The target is a DUF192 domain-containing protein from Alphaproteobacteria.

Target sequence: MILHTASGVHRIDIEVAESDQEKAYGLMFRRSLGDDQGMLFPYPTAHEITMWMRNTFIPLDMIFIRADGIVHRVETDTEPHSERIIGSQGDVTGVLEMKAGSARRLGIKPGDRVEHSHFKAAAKR

Starting binder, a nanobody numbered sequentially along its chain: QVQLVETGGGLVQPGGSLRLSCTASGFTFSLFVMTWYRQAPGKQRELVAVIDPSGTKTNYTDSVRGRFTISRDNTKNMVYLQMNSLKPEDTAVYYCNVNRLGSWGQGTQVTVSS

Structure prediction before any mutation:
Amino acid sequence: MILHTASGVHRIDIEVAESDQEKAYGLMFRRSLGDDQGMLFPYPTAHEITMWMRNTFIPLDMIFIRADGIVHRVETDTEPHSERIIGSQGDVTGVLEMKAGSARRLGIKPGDRVEHSHFKAAAKR
Amino acid sequence: QVQLVETGGGLVQPGGSLRLSCTASGFTFSLFVMTWYRQAPGKQRELVAVIDPSGTKTNYTDSVRGRFTISRDNTKNMVYLQMNSLKPEDTAVYYCNVNRLGSWGQGTQVTVSS
């Protein structure tokens, strides 16, 4: 996955949560995550997506990505084990989870562009 | 695809009871945490109740604790909300939701009128 931000072009090594089991489990019980590693949650149609931190030990940054690959919203420094619901606040087709501080370090902001085949397949009109 | 259909809403007097049902399809229901939300006119959608995949752990927002009971039947792919001692402030559209899958139904209207 490639992120285009104001600070430059960044390569992220991602796991893809495609199956029901992978999406249900997510990054739960994960003890560590590398600096340029993340998990992509892809969705076939654009909807509001809700996430949370139940059974999640690592604090995360959550990046909500529209069907055209444009970053819609960034939620930073999520609280481990929290059952608070975190919404995309708009229709998205992907959520990228990275360890907390990644969005600040890479300069990820709403409007930035994500390159991955999931978004190219869904994106352009 | 993921579908959630809420039923059981209606008009009820204060102090009355209703049971909401949510029929789920298009995903492996028994793997996911299920939730009930409500939205009153002009207000933000708020969490009401949470139930874990096995149905053994539940949680509630403070304003409904002791009055509402969430349950699930994994053999029927159903989530329920038993609402007792209803108050005018419980008036809202009630939605069930699957966390991490992002599906929302059209909801079911609950109106508590004095």
């Amino acid at each position: 996955m490639i992120l285009h931000t104001a600070s430059g072009v960044h390569r992220i090594d991602i796991e893809v949560a495609e199956s029901d089991q992978e999406k249900a489990y997510g990054l739960m019980f994960r003890r560590s995550l590398g600096d340029d590693q993340g998990m992509l949650f892809p969705y076939p149609t654009a909807h509001e997506i809700t996430m949370w931190m139940r059974n999640t030990f690592i604090p995360l940054d959550m990046i909500f990505i529209r069907a055209d690959g444009i970053v819609h919203r960034v939620e930073t420094d999520t609280e481990p084990h929290s059952e608070r619901i975190i919404g995309s606040q708009g229709d998205v087709t992907g959520v990228l989870e990275m360890k907390a501080g990644s969005a600040r370090r890479l300069g990820i902001k709403p409007g930035d562009r994500v390159e991955h085949s999931h978004f190219k397949a869904a994106a352009k009109r | 695809q993921v579908q959630l259909v809420e039923t059981g809403g209606g008009l009820v007097q204060p102090g009355g009871s209703l049971r909401l049902s949510c029929t789920a399809s298009g995903f492996t229901f028994s793997l996911f945490v299920m939730t009930w939300y409500r939205q009153a006119p002009g207000k933000q959608r708020e969490l009401v109740a949470v139930i874990d995949p096995s149905g053994t752990k539940t949680n509630y927002t403070d304003s409904v604790r002791g009055r509402f009971t969430i349950s699930r039947d994994n053999t029927k792919n159903m989530v329920y909300l038993q609402m007792n001692s209803l108050k005018p402030e419980d008036t809202a559209v009630y939605y069930c939701n699957v966390n991490r899958l992002g599906s929302w139904g059209q909801g079911t209207q609950v109106t508590v009128s004095s």

Every structure and binding outcome here is a computational prediction rather than a measurement.

## Variant 1: F32A and G102A

True or false: F32A with G102A weakens the nanobody's predicted binding.

Result: True, and by a large margin. In the parent sequence, F32 of the CDR1 loop rests against the target's helical residues D20 and A24, while G102 of CDR3 grazes the target from H47 to T50. Alanine removes the ring at one site and adds a methyl group at the other. The variant has no reliable docking position, and either mutation could be responsible.

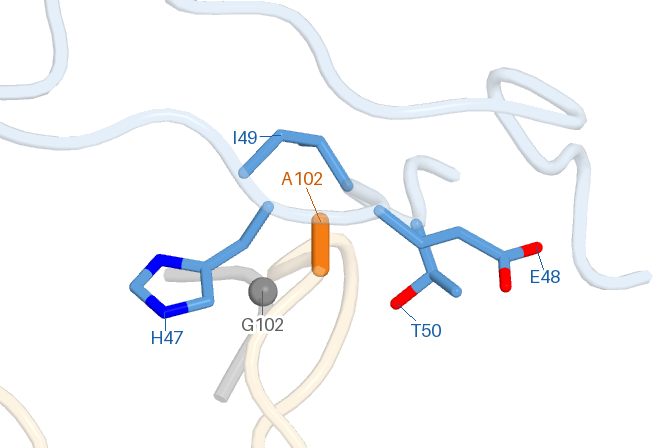
G102A near target H47 to T50, with the variant laid onto the parent's pose, the old side chain in gray, the new in orange and target residues in blue. Here and below, any dashes link polar atoms that lie close in one sampled model; the description keeps to bonds found in a majority of the models.

## Variant 2: F32S and V33F

Can the F32S, V33F variant out-bind the parent sequence in the prediction?

Result: No, it falls far short, with no convincing bound arrangement. The binder's V33 normally lies against the target's W52. These mutations effectively shift an aromatic ring one place along CDR1, which may leave a gap beside the target's D20 and A24 while crowding its tryptophan.

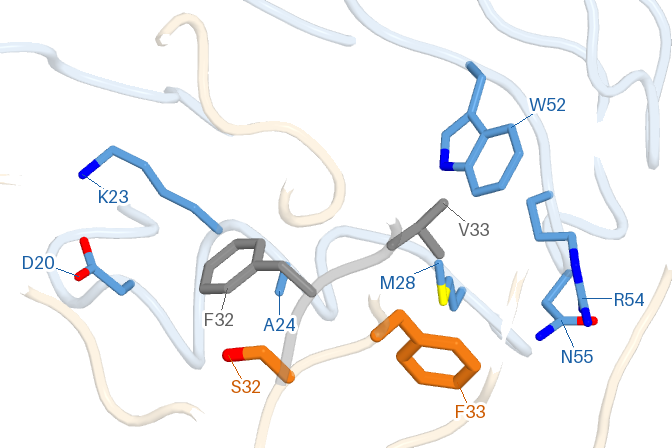
F32S and V33F with target D20, A24 and W52.

## Variant 3: T28V and N97Q

Is the T28V, N97Q variant worth pursuing for predicted binding?

Result: Not for binding, which is about unchanged. In CDR1, valine loses the side-chain hydrogen bond that T28 makes to the target's D20, but keeps the packing and the backbone hydrogen bond. In CDR3, the longer Q97 hydrogen-bonds to the target's T50 just as N97 does. Elsewhere, binder Y37 and V50 lose touch with target I85 and W52, respectively. These conservative swaps seem tolerated together, but the parent sequence stays.

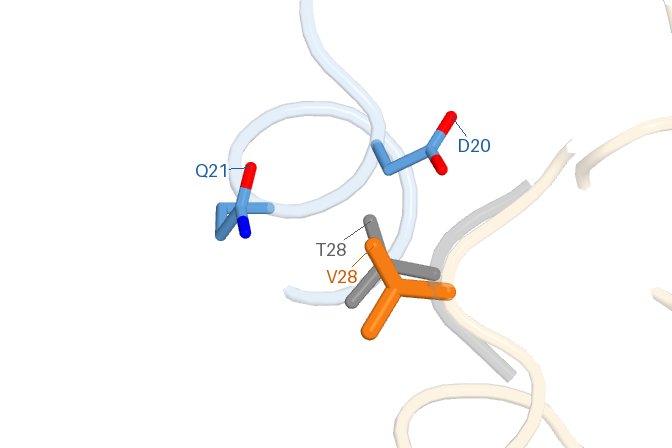
T28V beside target D20 and Q21.

## Variant 4: L31R and V33I

Does the L31R, V33I variant show enhanced predicted affinity over the parent sequence?

Result: No, it is greatly diminished. The binder's L31 sits against target D20 and Q21. Arginine could in principle pair with that aspartate, and isoleucine adds only one carbon next to the target's W52, yet no dependable complex emerges. An opposite charge nearby evidently does not guarantee a gain.

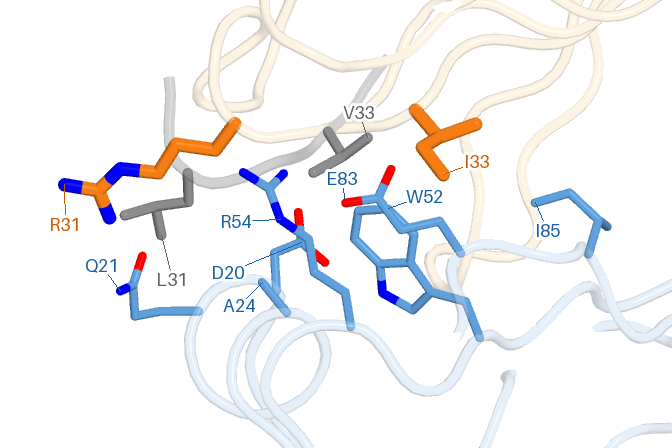
L31R and V33I with target D20, Q21 and W52.

## Variant 5: L31F and G102L

Is L31F with G102L bad news for predicted binding?

Result: Yes, very bad news. Both mutations add hydrophobic bulk, one where the binder meets target D20 and Q21, the other where its glycine skims target H47 to T50. The variant cannot be placed with confidence. Crowding is plausible, though it could arise at either site.

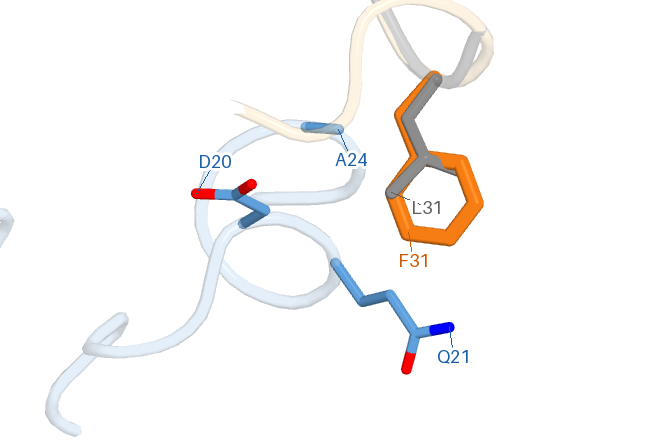
L31F near target D20, Q21 and A24, with the variant laid onto the parent's pose.

## Variant 6: D52Y and N99W

True or false: D52Y with N99W makes the nanobody a weaker binder in the model.

Result: True, much weaker, and its placement becomes uncertain. N99 in CDR3 hydrogen-bonds to the target's T50 and M51 backbone, and nestles against M51 and W52. Tryptophan may simply be too large there. Meanwhile, D52Y in CDR2 removes a negative charge that is in faint contact with the target's positive R54.

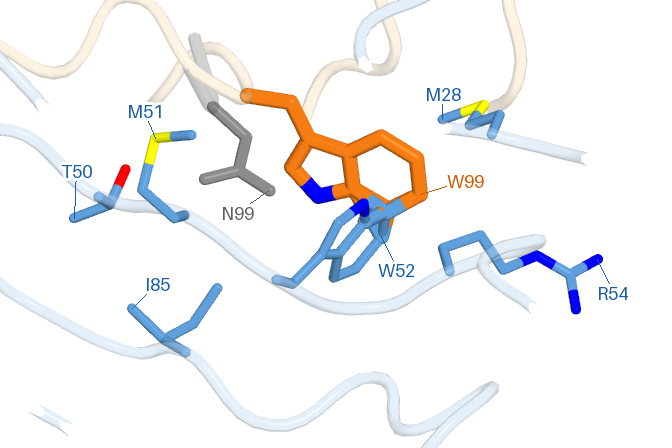
N99W among target T50, M51, W52 and I85.

## Variant 7: V33D and L101D

Is the V33D, L101D variant expected to out-bind the parent sequence?

Result: No, it falls well behind, without a trustworthy binding mode. The binder's V33 leans on target W52, and L101 in CDR3 leans on target K23. Aspartate might seem a match for lysine, but both mutations replace nonpolar packing with a charge that is costly to shield from water, which may explain the loss.

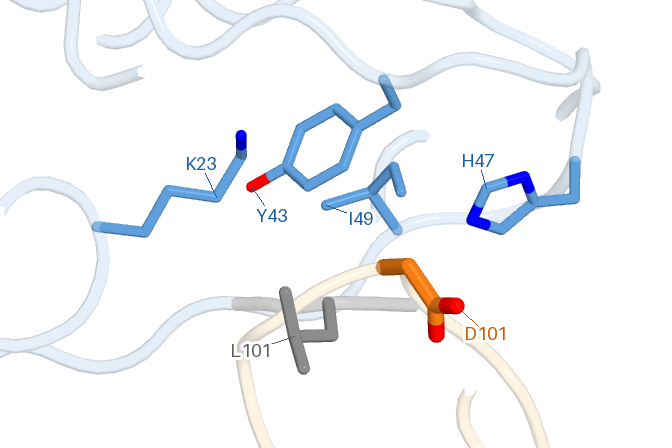
L101D with target K23, Y43, H47 and I49.

## Variant 8: F32I

Going by predicted binding, is the F32I variant worth pursuing?

Result: No, it binds far worse. This time the mutation stands alone, and it is enough to leave the docking unresolved. Isoleucine is hydrophobic too, so the binder probably needs the shape of F32's flat ring, either to fit against target D20 and A24 or to support its own loop.

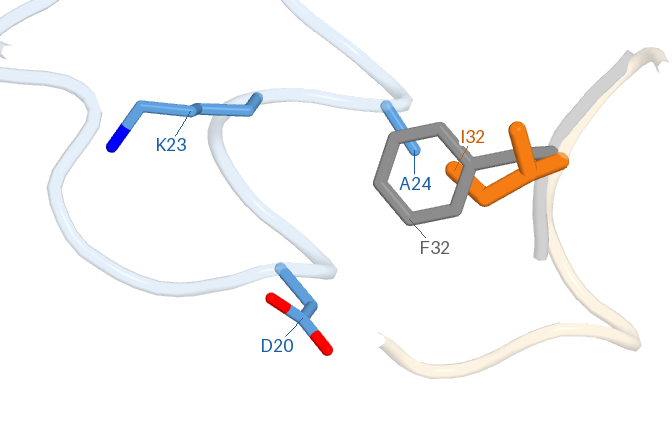
F32I beside target D20, K23 and A24, with the variant laid onto the parent's pose.

## Variant 9: K57D and R100T

Does K57D with R100T enhance computed affinity over the parent sequence?

Result: No, it is sharply diminished, and no credible complex forms. R100 in CDR3 lies against the target's M51, and its backbone hydrogen-bonds to target Y43 and the T50 backbone. Threonine is much shorter and could upset that fit. K57 in CDR2 only brushes the target's R54, making R100T the likelier culprit, although neither is tested alone.

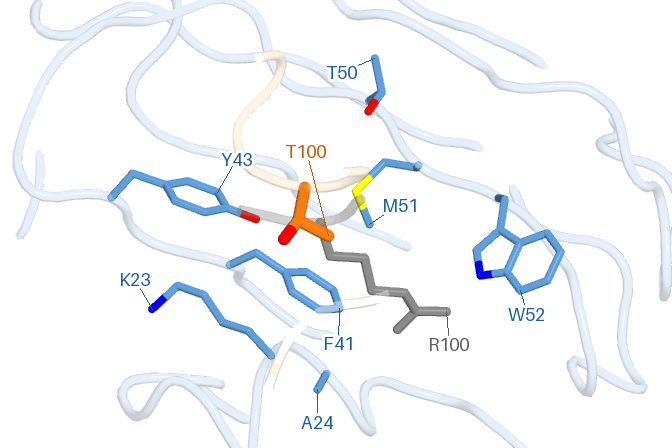
R100T with target Y43, T50, M51 and W52.

## Variant 10: N59Q and L101I

Does N59Q with L101I spell bad news for modelled binding?

Result: No, it is good news. I101 keeps leucine's contact with the target's K23 and adds a backbone hydrogen bond to target H47. Q59 in CDR2 remains peripheral, grazing target R54 as well as E83.

Other binder residues adjust. R100 gains a hydrogen bond to the target's A24 backbone and contact with M28, and Y37 hydrogen-bonds to the target's E83 backbone, though V50 leaves target W52. The benefit may come from this resettling, and both mutations enter the parent sequence.

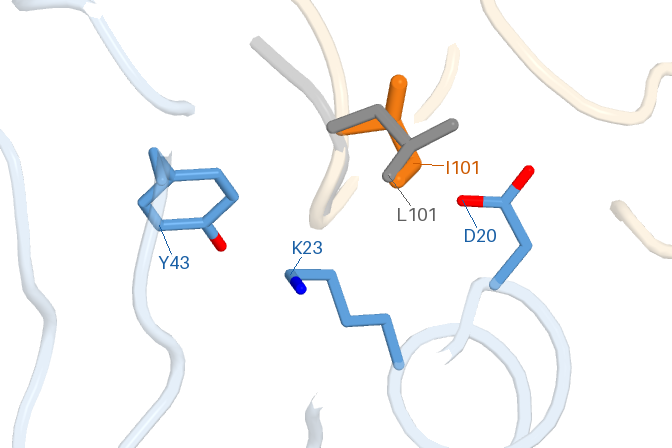
L101I near target D20, K23 and Y43.

## Variant 11: F27K and N99T

True or false: F27K with N99T lowers the nanobody's predicted affinity.

Result: True, it drops steeply. T99 still touches the target's T50, M51 and W52, but loses asparagine's hydrogen bond to T50. In CDR1, F27 has only a glancing contact with target D20, and K27 has no lasting partner. The binder shifts, and its T28 loses all hold on D20. New packing by binder Y37, V50 and R100 apparently cannot compensate.

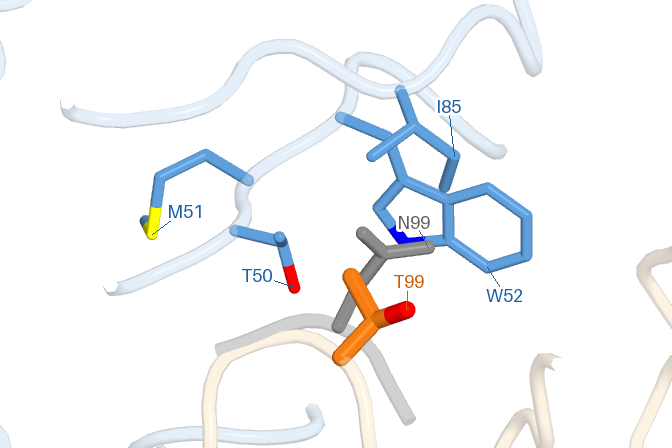
N99T with target T50, M51, W52 and I85.

## Variant 12: F32Y and G102D

Can the F32Y, G102D variant beat the parent sequence on predicted binding?

Result: No, it falls far short and has no well-defined position on the target. In the current parent, F32 contacts target D20, K23 and A24, and G102's backbone hydrogen-bonds to target T50. Tyrosine adds a hydroxyl to a seemingly sensitive ring, while aspartate brings bulk and negative charge near the target's E48. Either could do the damage.

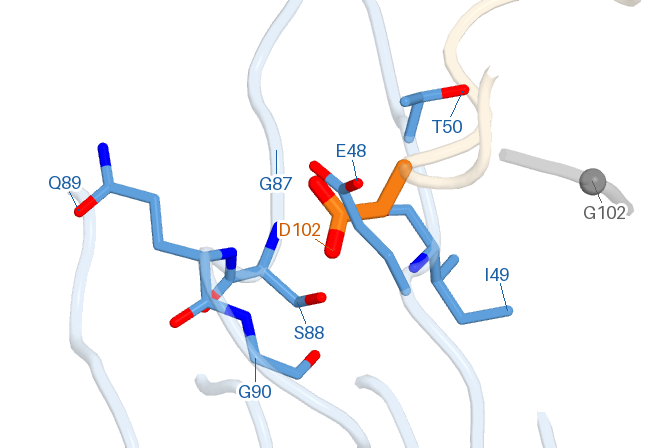
G102D near target E48, I49 and T50, with the variant laid onto the parent's pose.

## Variant 13: F27N

Is the F27N variant worth pursuing, judged by modelled binding?

Result: Yes, it binds better, and F27N joins the parent sequence. N27 makes no persistent target contact, so local contacts do not explain the gain. Instead, the binder shifts. Its framework residue L47 meets target I85, K57 forms a salt bridge with target E83, and Q59 hydrogen-bonds to the E83 backbone.

CDR1 loosens in exchange: T28 loses its backbone hydrogen bond to target D20, L31 leaves D20, and F32 leaves target K23. Removing the ring may let the nanobody settle at a better angle.

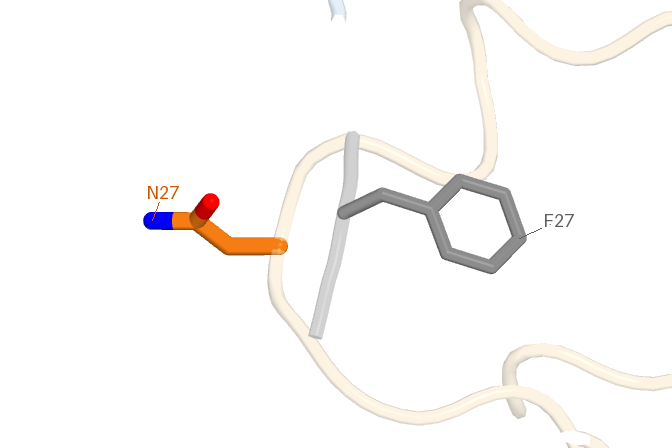
F27N, with the old binder laid onto the new pose and no target residue close enough to draw.

## Variant 14: N99L and I101Q

Does the N99L, I101Q variant have enhanced predicted affinity over the parent sequence?

Result: Yes, it is enhanced, and both mutations are kept. L99 gives up asparagine's hydrogen bonds to target T50 and M51 and instead fits against T50, M51, W52 and I85. Leucine is close to asparagine in size and plausibly suits this largely nonpolar patch.

Q101 makes the opposite trade, giving up isoleucine's packing against target K23 and A24 while staying on D20 and hydrogen-bonding to its backbone. The pair wins even though binder Q59 loses its bond to the target's E83 backbone and binder K57 approaches the like-charged target R54. Neither mutation can take sole credit.

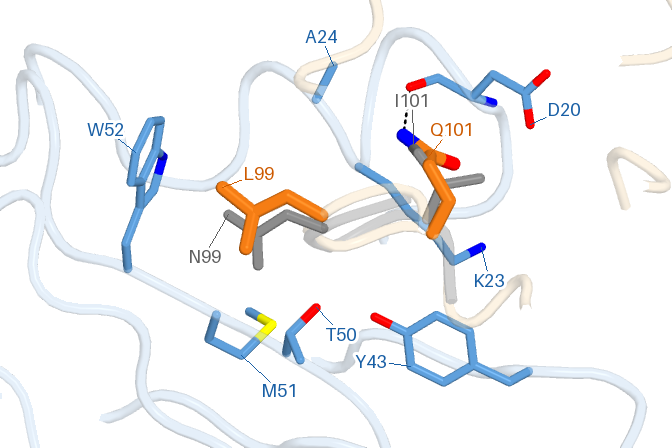
N99L and I101Q with target D20, K23, T50, M51 and W52.

## Variant 15: R100Y and G102M

Is R100Y with G102M bad news for expected binding?

Result: Yes, very bad, with no reliable complex. By now the binder's R100 hydrogen-bonds to the backbone of target K23, Y25 and W52, and lies along K23, A24 and M51. Tyrosine cannot reproduce arginine's spread of hydrogen-bond donors. Methionine at 102 may also crowd the target's Y43 and H47 to I49, which glycine only skims.

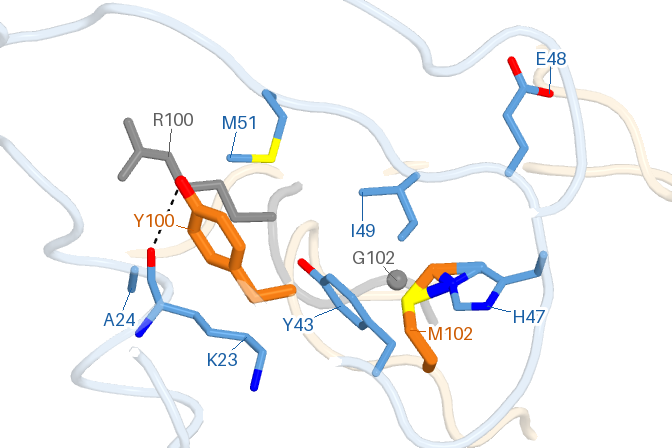
R100Y and G102M with target K23, A24, Y43, H47 and M51.

## Variant 16: F32Y and G102A

True or false: F32Y with G102A leaves the nanobody a weaker predicted binder.

Result: True, far weaker. Y32 replaces phenylalanine's packing against target D20 with a hydrogen bond, and A102 presses against target Y43 and H47. Binder R100 likewise swaps packing on target A24 for a hydrogen bond to its backbone. These contacts look reasonable and do not explain the drop, a reminder that added contacts need not mean a better design.

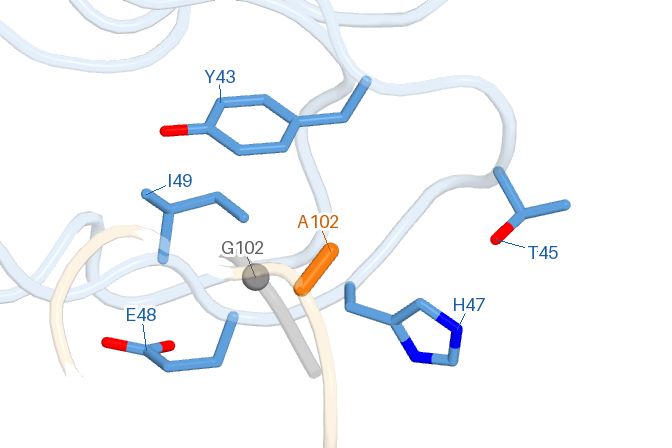
G102A beside target Y43, H47, E48 and I49.

## Variant 17: T28P

Can the T28P variant out-bind the parent sequence in the model?

Result: No, it falls short. The binder's T28 touches and hydrogen-bonds to target D20, whereas proline makes no steady contact. Valine was tolerated here in variant 3, where it kept its grip on D20, so losing the contact altogether or stiffening the loop probably matters more than losing the hydroxyl.

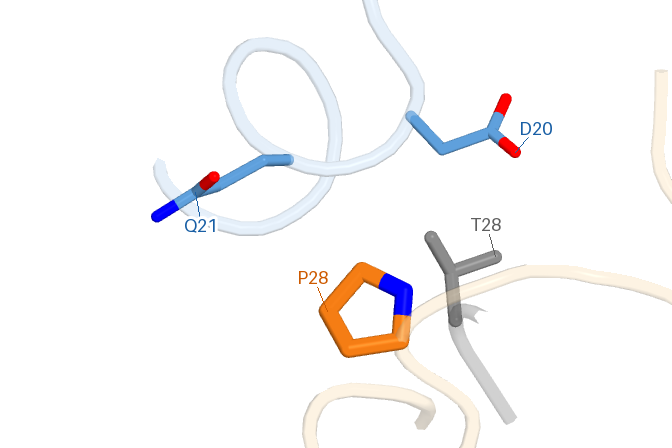
T28P beside target D20 and Q21.

## What this target wants

The best design is variant 14, which carries F27N, N59Q, N99L and L101Q relative to the start. It is predicted to bind far better than the starting nanobody, with a confidently modelled interface.

Final sequence: QVQLVETGGGLVQPGGSLRLSCTASGNTFSLFVMTWYRQAPGKQRELVAVIDPSGTKTQYTDSVRGRFTISRDNTKNMVYLQMNSLKPEDTAVYYCNVLRQGSWGQGTQVTVSS

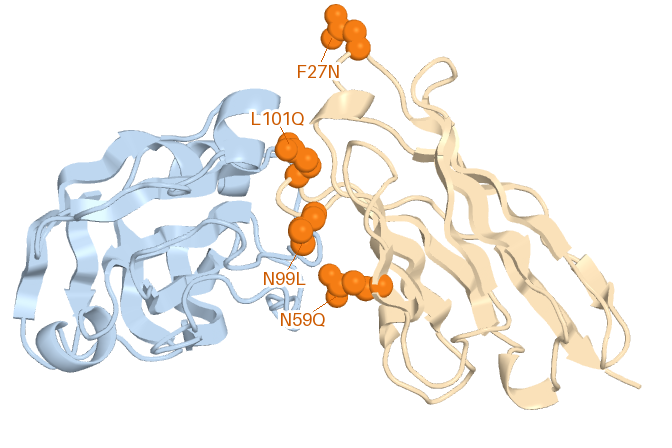
The final complex, with the target in pale blue, the binder in pale orange and side chains that differ from the start as orange spheres.

The predictions favor an interface centered on CDR3. Binder position 99 suits a medium-sized hydrophobic residue against target T50, M51, W52 and I85. Arginine at 100 reaches the backbone of target K23, Y25 and W52. Neutral amides fit on either side, with 97 hydrogen-bonding to target T50 and 101 to the target's D20 backbone.

In CDR1, they favor phenylalanine at 32 and threonine or a similar shape at 28, both against target D20. L31 stays on target Q21 and V33 on target W52, while asparagine at 27 seems to help indirectly. CDR2 supplies polar partners, pairing D52 with target R54, and K57 and Q59 with target E83. From the framework, L47 covers target I85 and W104 meets target H47 and E48.

The clearest mutations to avoid are F32I and T28P, each of which lowers predicted binding alone. Every variant that replaces the binder's L31, V33, R100 or G102 also fares much worse, as do those with tryptophan or threonine at 99 or aspartate at 101. Those mutations always come in pairs, so they are grounds for caution rather than firm rules.